User: The target is the putative butane monooxygenase regulatory protein B (BmoB) from Alphaproteobacteria.

Target sequence: MSGRGSSEGLNSKKGQAFIDEFLDEKNMTVKESHDVVLVLMKSEEMDVIVDDIILGEQKKLNPTIVVEDHSSYYWIKAQGQIVIDVDVAAEIMGRQYNVYDFLVNVSSTVGRAFINGNVFTLTTELVGLDKELA

Starting minibinder: QEREIEKSIEDANPPPFIEDPPDNFSYSMTFEMIEGGKRIILTIKIHIEKIDGKYKRLIKFVFKDEEQ

Structure prediction before any mutation:
């Protein structure tokens, strides 16, 4: 242990391994290929996004959204997709807040995550043979 | 083509699922971006360091163009 003149590379692999192991175990309850999972570190900003965007309009559009409120993070599952328009979040917060400010608080994703402008979308990739994305 | 943007060190909490984390460690997340009809791979690299009992994070954004 004292010979740990460790480079950032070793610590990067250790940190990533902790994340991968925890998420593998937690996300093993996701049995359907059409499920997505989003893990957000708690903060005042993430509380707004969860309460006002995810549990607000997004849950109306996608009633399968489930939010687990843990002591230091949110674990969020849905069928199909989760869409977060960060410009809406910024307006609710009343200050500058962009998608990059949001992304640094994402701890994990299951599904295909993509960003267009300030809109974050986490969506399924269909499990199967020659399926077209739709 | 690869672009790199480094953010200042800021106050942070470690990822919530690491109990008793090391005093410093790093991890990354990768996302697809659509910008002007072009697909870009965004990697966010985060280094977390505990200084005087308080966690700080250094964030680096790496953008790699992906041709269609």
């Amino acid at each position: 242990m004292s010979g740990r003149g460790s480079s950032e590379g070793l610590n990067s692999k250790k940190g990533q391994a902790f994340i991968d192991e925890f998420l593998d175990e937690k996300n093993m309850t996701v049995k359907e290929s059409h499920d997505v999972v989003l893990v957000l570190m708690k903060s005042e900003e993430m509380d707004v996004i969860v309460d006002d965007i995810i549990l607000g309009e997004q849950k109306k559009l996608n009633p399968t959204i489930v939010v687990e409120d843990h002591s230091s993070y949110y674990w969020i599952k849905a069928q199909g997709q989760i869409v977060i328009d960060v410009d809406v979040a910024a307006e609710i917060m009343g200050r500058q807040y962009n998608v990059y400010d949001f992304l640094v608080n994402v701890s994990s994703t299951v599904g295909r995550a993509f960003i267009n402008g300030n809109v974050f979308t986490l969506t399924t990739e269909l499990v199967g043979l020659d399926k077209e994305l739709a | 083509q690869e672009r790199e943007i480094e953010k200042s060190i800021e106050d942070a909490n470690p990822p919530p699922f690491i109990e008793d984390p090391p005093d410093n460690f790093s991890y990354s997340m990768t996302f697809e971006m659509i910008e002007g009809g072009k697909r870009i791979i965004l990697t966010i690299k985060i280094h977390i360091e505990k200084i005087d009992g308080k966690y700080k994070r250094l964030i680096k954004f790496v953008f790699k163009d992906e041709e269609q």

Advisor: All structures and binding effects discussed here are computed predictions, not measurements.

User: Does the binder mutation M33→S hurt or help binding?

Advisor: It is predicted to hurt. From the binder's third strand, M33 rests against target Y100 and I115, whereas serine only grazes I115. A short, polar side chain probably leaves this hydrophobic patch poorly covered. The starting design remains the reference, the best so far.

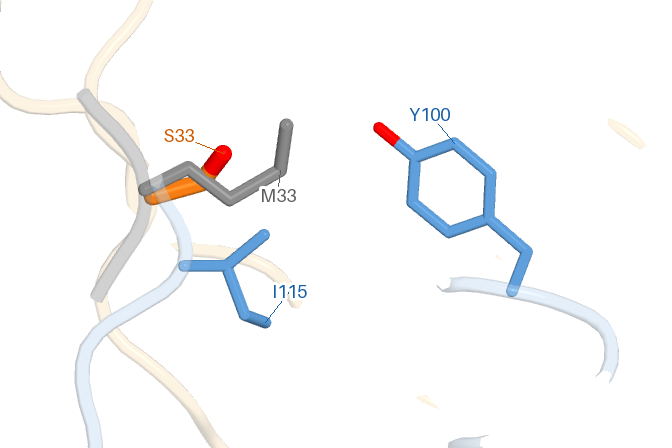
M33→S beside target Y100 and I115, with the old side chain gray, the new one orange and target residues blue. The close-ups each come from a single predicted structure, whose polar contacts are dashed; only those that persist from model to model count as bonds in the text.

User: Does S26→A disrupt association?

Advisor: Yes, it is modelled to weaken it. S26, in the second strand, skims target E8, S12, G15 and Q16. Alanine forms a backbone hydrogen bond with Q16, and binder R39 reaches target L133, but binder R57 loses its packing against target V104. These trades offer no clear explanation, and the reference stays.

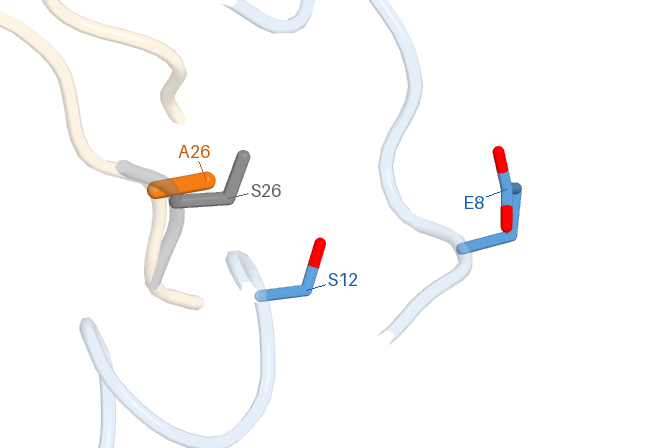
S26→A near target E8 and S12.

User: Would I44→P make it bind any differently?

Advisor: Yes, more strongly by prediction, so this mutant becomes the reference. I44, in the fourth strand, touches target L103, while proline makes no lasting contact. Binder F31 and M33 also lose some packing, but I5 gains target Y100, and K7 and I9 gain target V104. Proline usually disturbs strands; here it may reshape the sheet so that the first strand meets this target helix.

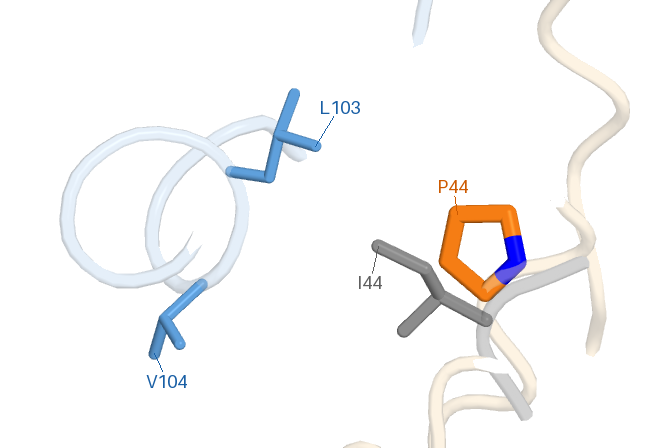
I44→P near target L103 and V104.

User: Is binding preserved, improved or reduced following F17→G/D52→N?

Advisor: It is predicted to improve, and both mutations join I44→P in the reference. Loop residue F17 lies against target I19, F22 and S107; glycine only brushes F18 and F22, while binder Y27 gains packing with S107. Position 52, in another loop, has no persistent contact either way. Removing the ring may make room for Y27, but neither mutation can be credited alone.

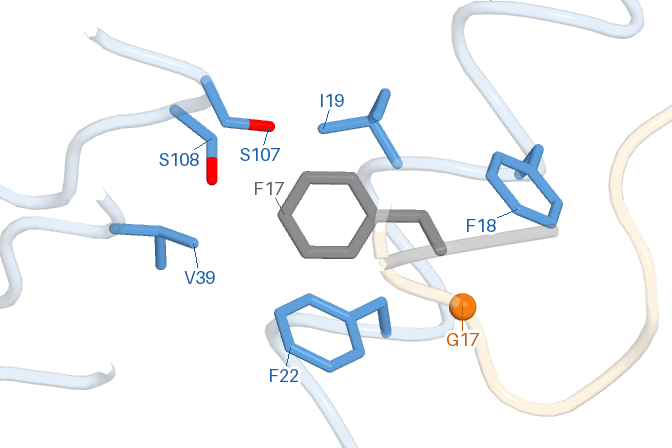
F17→G amid target F18, I19, F22, V39, S107 and S108.

User: Suppose P14→D is introduced. What happens?

Advisor: Binding would probably weaken greatly. The backbone of loop residue P14 hydrogen-bonds to target S72. Aspartate loses that bond, the binder shifts, and its N13 lets go of target K42 and S72. Proline's rigidity probably holds this loop in position.

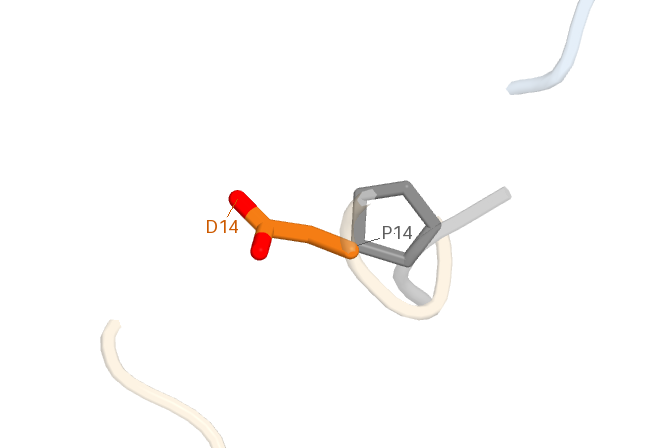
P14→D, with the old binder superposed on the new pose and no target residue close enough to draw.

User: Does P14→G/M33→Y help or hurt?

Advisor: It is predicted to hurt badly. In the reference, P14 bonds to target S72 and M33 touches target I115, but the mutant cannot be placed reliably, so its contacts are unknown. A looser loop, a bulky ring or both could be responsible.

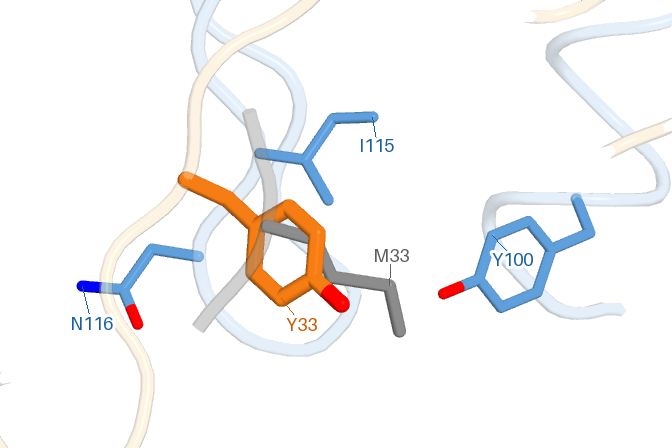
M33→Y near target Y100, I115 and N116.

User: Does F61→Y disrupt association?

Advisor: Yes, severely in the prediction. F61, in the fifth strand, sits against target Y100, L103 and V104. Tyrosine keeps the latter pair but loses Y100, and binder N13, Y27 and F31 shed contacts too. The added hydroxyl seems to fit this hydrophobic surface poorly.

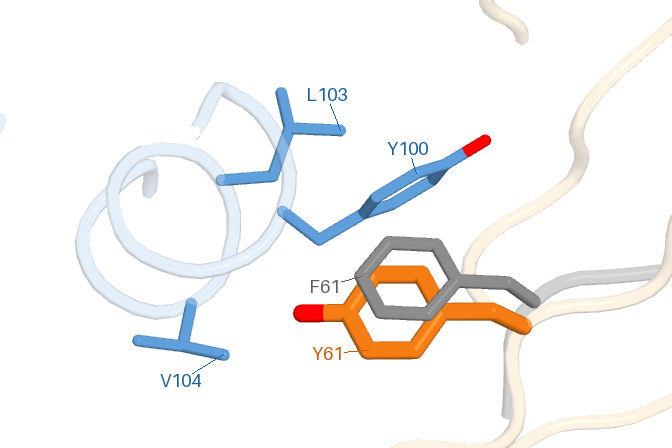
F61→Y beside target Y100, L103 and V104.

User: Would P16→L change how it binds?

Advisor: Yes, it is expected to bind far more weakly. Loop residue P16 nestles among target F22, V39, M41 and Y73. Leucine trades V39 for L23 and S107, and some contacts form elsewhere, but binder N13 and Y27 lose their hydrogen bonds to the target backbone. The larger side chain may push the loop out of place.

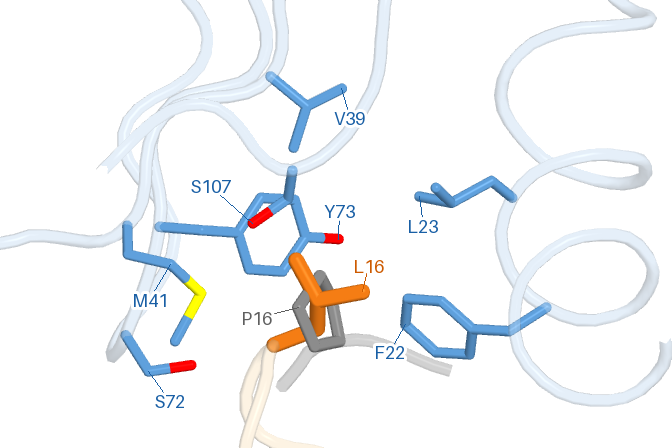
P16→L among target F22, L23, V39, M41, S72, Y73 and S107.

User: Is binding preserved after I18→F?

Advisor: Yes, it is computed to be about the same, so the reference is unchanged. Loop residue I18 leans on target E21 and E25; phenylalanine meets target F18 and I19 instead, and binder P16 gains target S107. One set of contacts apparently compensates for the other.

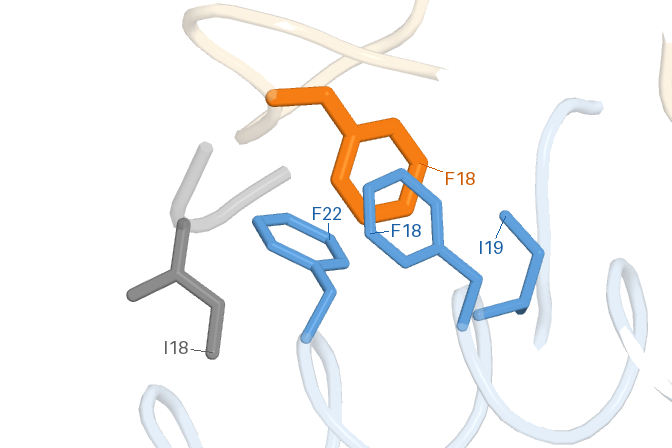
I18→F near target F18, I19 and F22, with the old binder superposed on the new pose.

User: Suppose we introduce F25→Y/M29→Y.

Advisor: Binding would likely become much weaker. In the second strand, F25 covers target G15 and F18, while tyrosine keeps only G15. Loop residue M29 spans target V106, S107 and S108, while tyrosine keeps only S107. Binder Y27 also loses its hold on S107. A rigid ring may follow this surface less well than methionine, though the mutations' effects cannot be separated here.

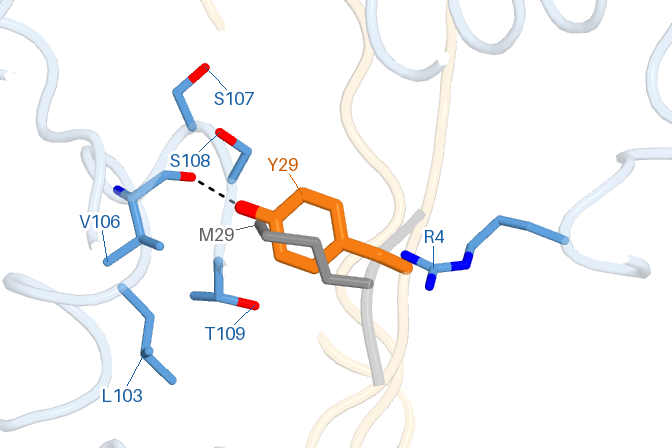
M29→Y near target R4, L103, V106, S107, S108 and T109.

User: Does D20→L hurt or help?

Advisor: The prediction is that it hurts. Loop residue D20 just grazes target F18, and leucine finds no stable partner. Binder Y27 and F31 lose packing with target S107 and T109, respectively. Aspartate may support the loop's shape, but the contacts do not settle the cause.

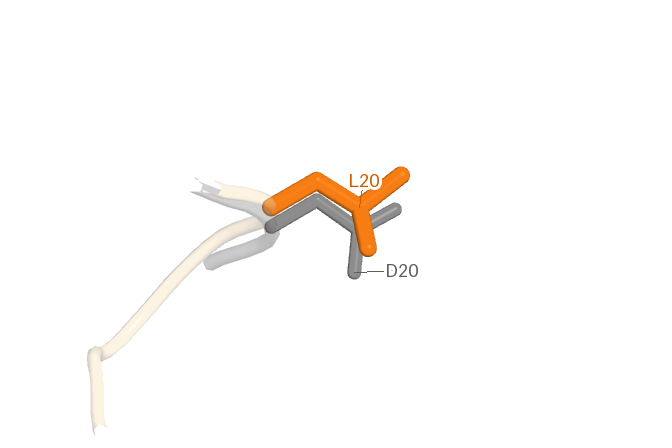
D20→L, with no target residue close enough to draw.

User: Does P16→A disrupt association?

Advisor: Yes, the modelled loss is large. Of proline's target partners, F22, V39, M41 and Y73, alanine retains only Y73, and binder Y27 and F31 lose packing too. Since both smaller alanine and larger leucine fare badly, proline's particular shape and stiffness probably matter.

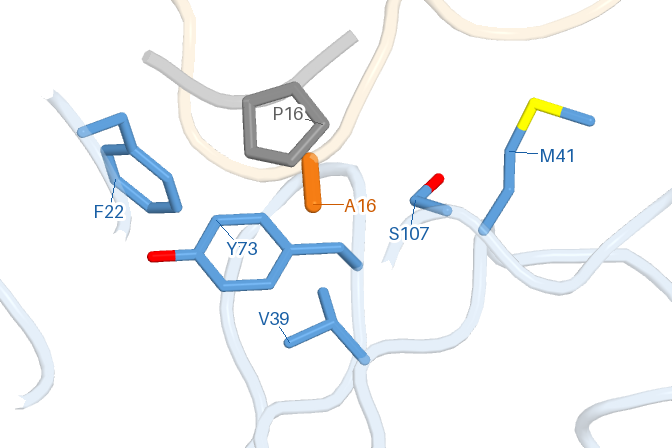
P16→A among target F22, V39, M41, Y73 and S107.

User: Would I59→V make any difference?

Advisor: Yes, binding is predicted to be stronger, and I59→V is carried into the reference. Both side chains touch target V104 from the fifth strand. Binder F61 loses V104, but binder P16, I18 and R57 gain target S107, F22 and M41, respectively. Trimming a methyl group may let the binder settle closer.

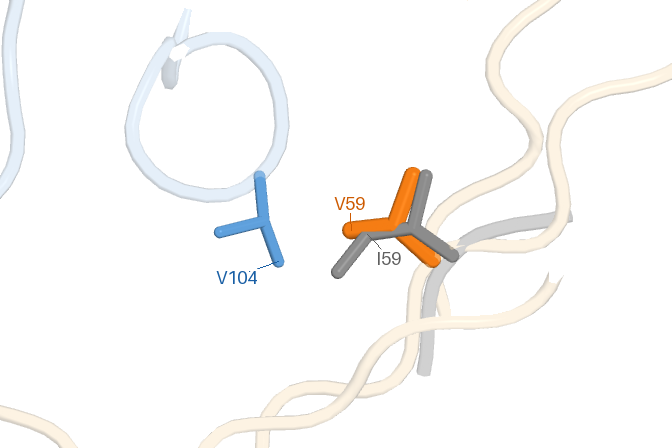
I59→V beside target V104.

User: Is binding improved, preserved or reduced with P16→V?

Advisor: It is computed to be sharply reduced. Proline in this reference contacts target F22, M41, Y73 and S107. Valine picks up V39 but loses F22 and M41, and binder I18 leaves target E21 and E25. Similar size is apparently no substitute for a ring that constrains the backbone.

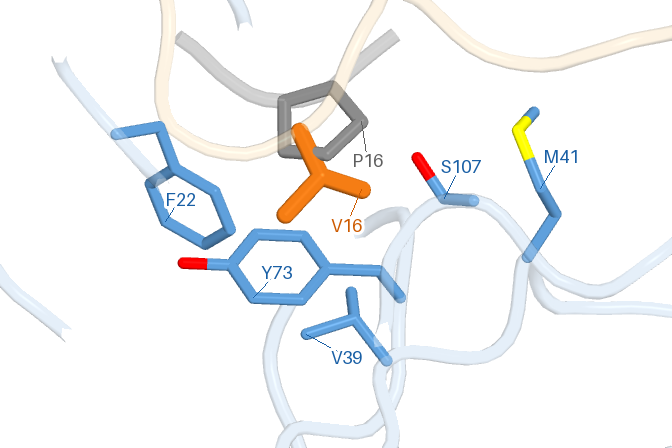
P16→V among target F22, V39, M41, Y73 and S107.

User: Suppose F25→Y is made on its own.

Advisor: Binding would probably weaken. Tyrosine touches target G15 and F18 just as phenylalanine does, and binder K7, P14 and P16 even gain packing, so the contacts do not explain the decline. The hydroxyl may be costly to shield from water.

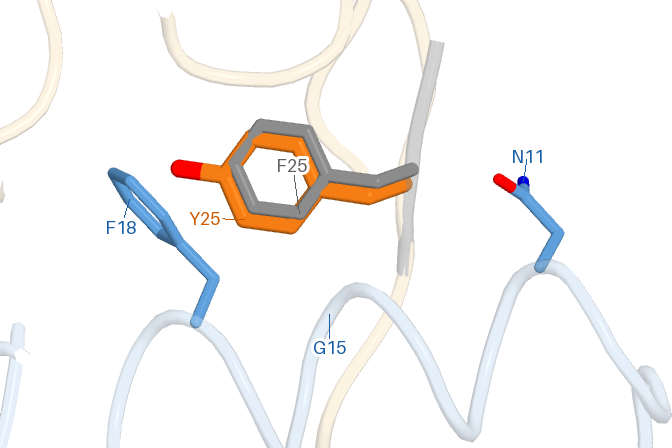
F25→Y near target N11, G15 and F18.

User: Does L42→A help or hurt?

Advisor: It is expected to hurt a great deal. L42, in the fourth strand, only lightly touches target Y100, L103 and I115, and alanine loses even that. Farther away, binder I18 slips from target E21, F22 and E25 to F18. Leucine may support the neighbouring side chains that form the binding face.

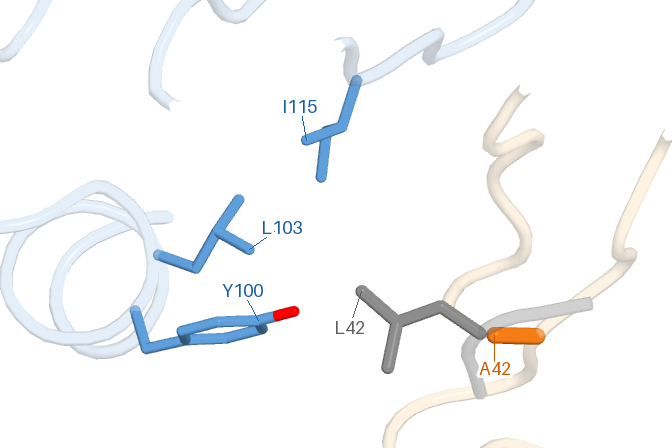
L42→A near target Y100, L103 and I115.

User: Does F61→G disrupt association?

Advisor: Yes, drastically in the prediction. F61 covers target Y100 and L103, and with glycine no dependable binding arrangement emerges. Deleting the ring probably leaves a hydrophobic gap and may also loosen the strand.

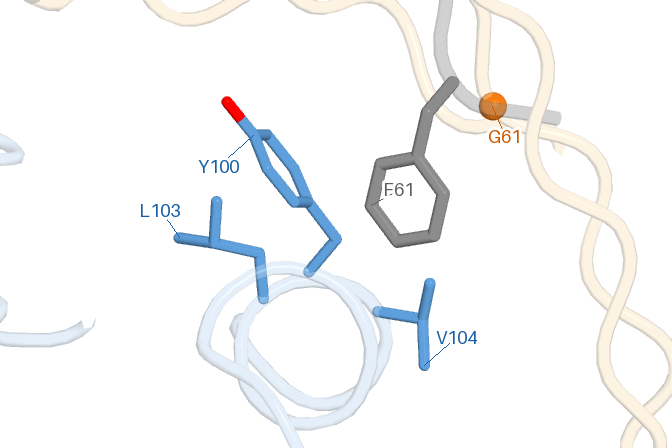
F61→G near target Y100, L103 and V104.

User: Would G37→H/F61→Y bind any differently?

Advisor: Yes, far more weakly by prediction. Loop position 37 makes no sustained contact as either residue. Y61 hydrogen-bonds to the backbone of target L103 and V104 and still touches L103, but again loses Y100. The earlier F61→Y mutant makes tyrosine the likely cause, though histidine may contribute.

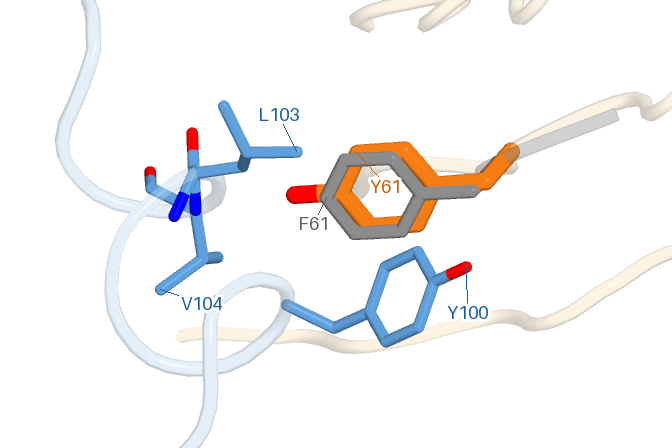
F61→Y alongside target Y100, L103 and V104.

User: Which design is best overall?

Advisor: The one carrying F17→G/I44→P/D52→N/I59→V. It is predicted to bind far better than the starting design, with a confidently modelled interface.

Final sequence: QEREIEKSIEDANPPPGIEDPPDNFSYSMTFEMIEGGKRIILTPKIHIEKINGKYKRLVKFVFKDEEQ

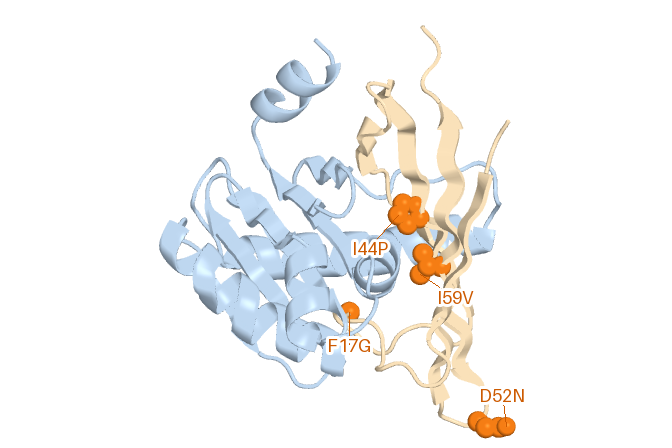
The final complex, with the target pale blue, the binder pale orange and side chains that differ from the start as orange spheres.

User: What does this target want from a binder?

Advisor: The predictions favor hydrophobic cover for target Y100, L103 and V104, supplied by binder F61, V59, I5, I9 and F63, with K7 adding a salt bridge to target D101. Position 61 does best as phenylalanine and 59 as the smaller valine, with leucine nearby at 42 and proline at 44.

Binder E32 and I34 pair through their backbones with the target strand at A113 and I115, and E32 forms a salt bridge with target R112. Hydrophobic F31 and M33 lie against that same strand.

In the loop, the predictions favor P14 by target S72 and P16 against target F22, M41 and Y73, while position 18 tolerates isoleucine or phenylalanine. Binder F25 covers target G15 and F18, and binder Y27 and M29 meet target S107.

They disfavor replacing either of those loop prolines, adding a hydroxyl at 25 or 61, shrinking 33, 42 or 61, and making the lightly contacting S26 or D20 nonpolar. Extra contacts at a mutated residue do not guarantee better predicted binding when others are lost elsewhere.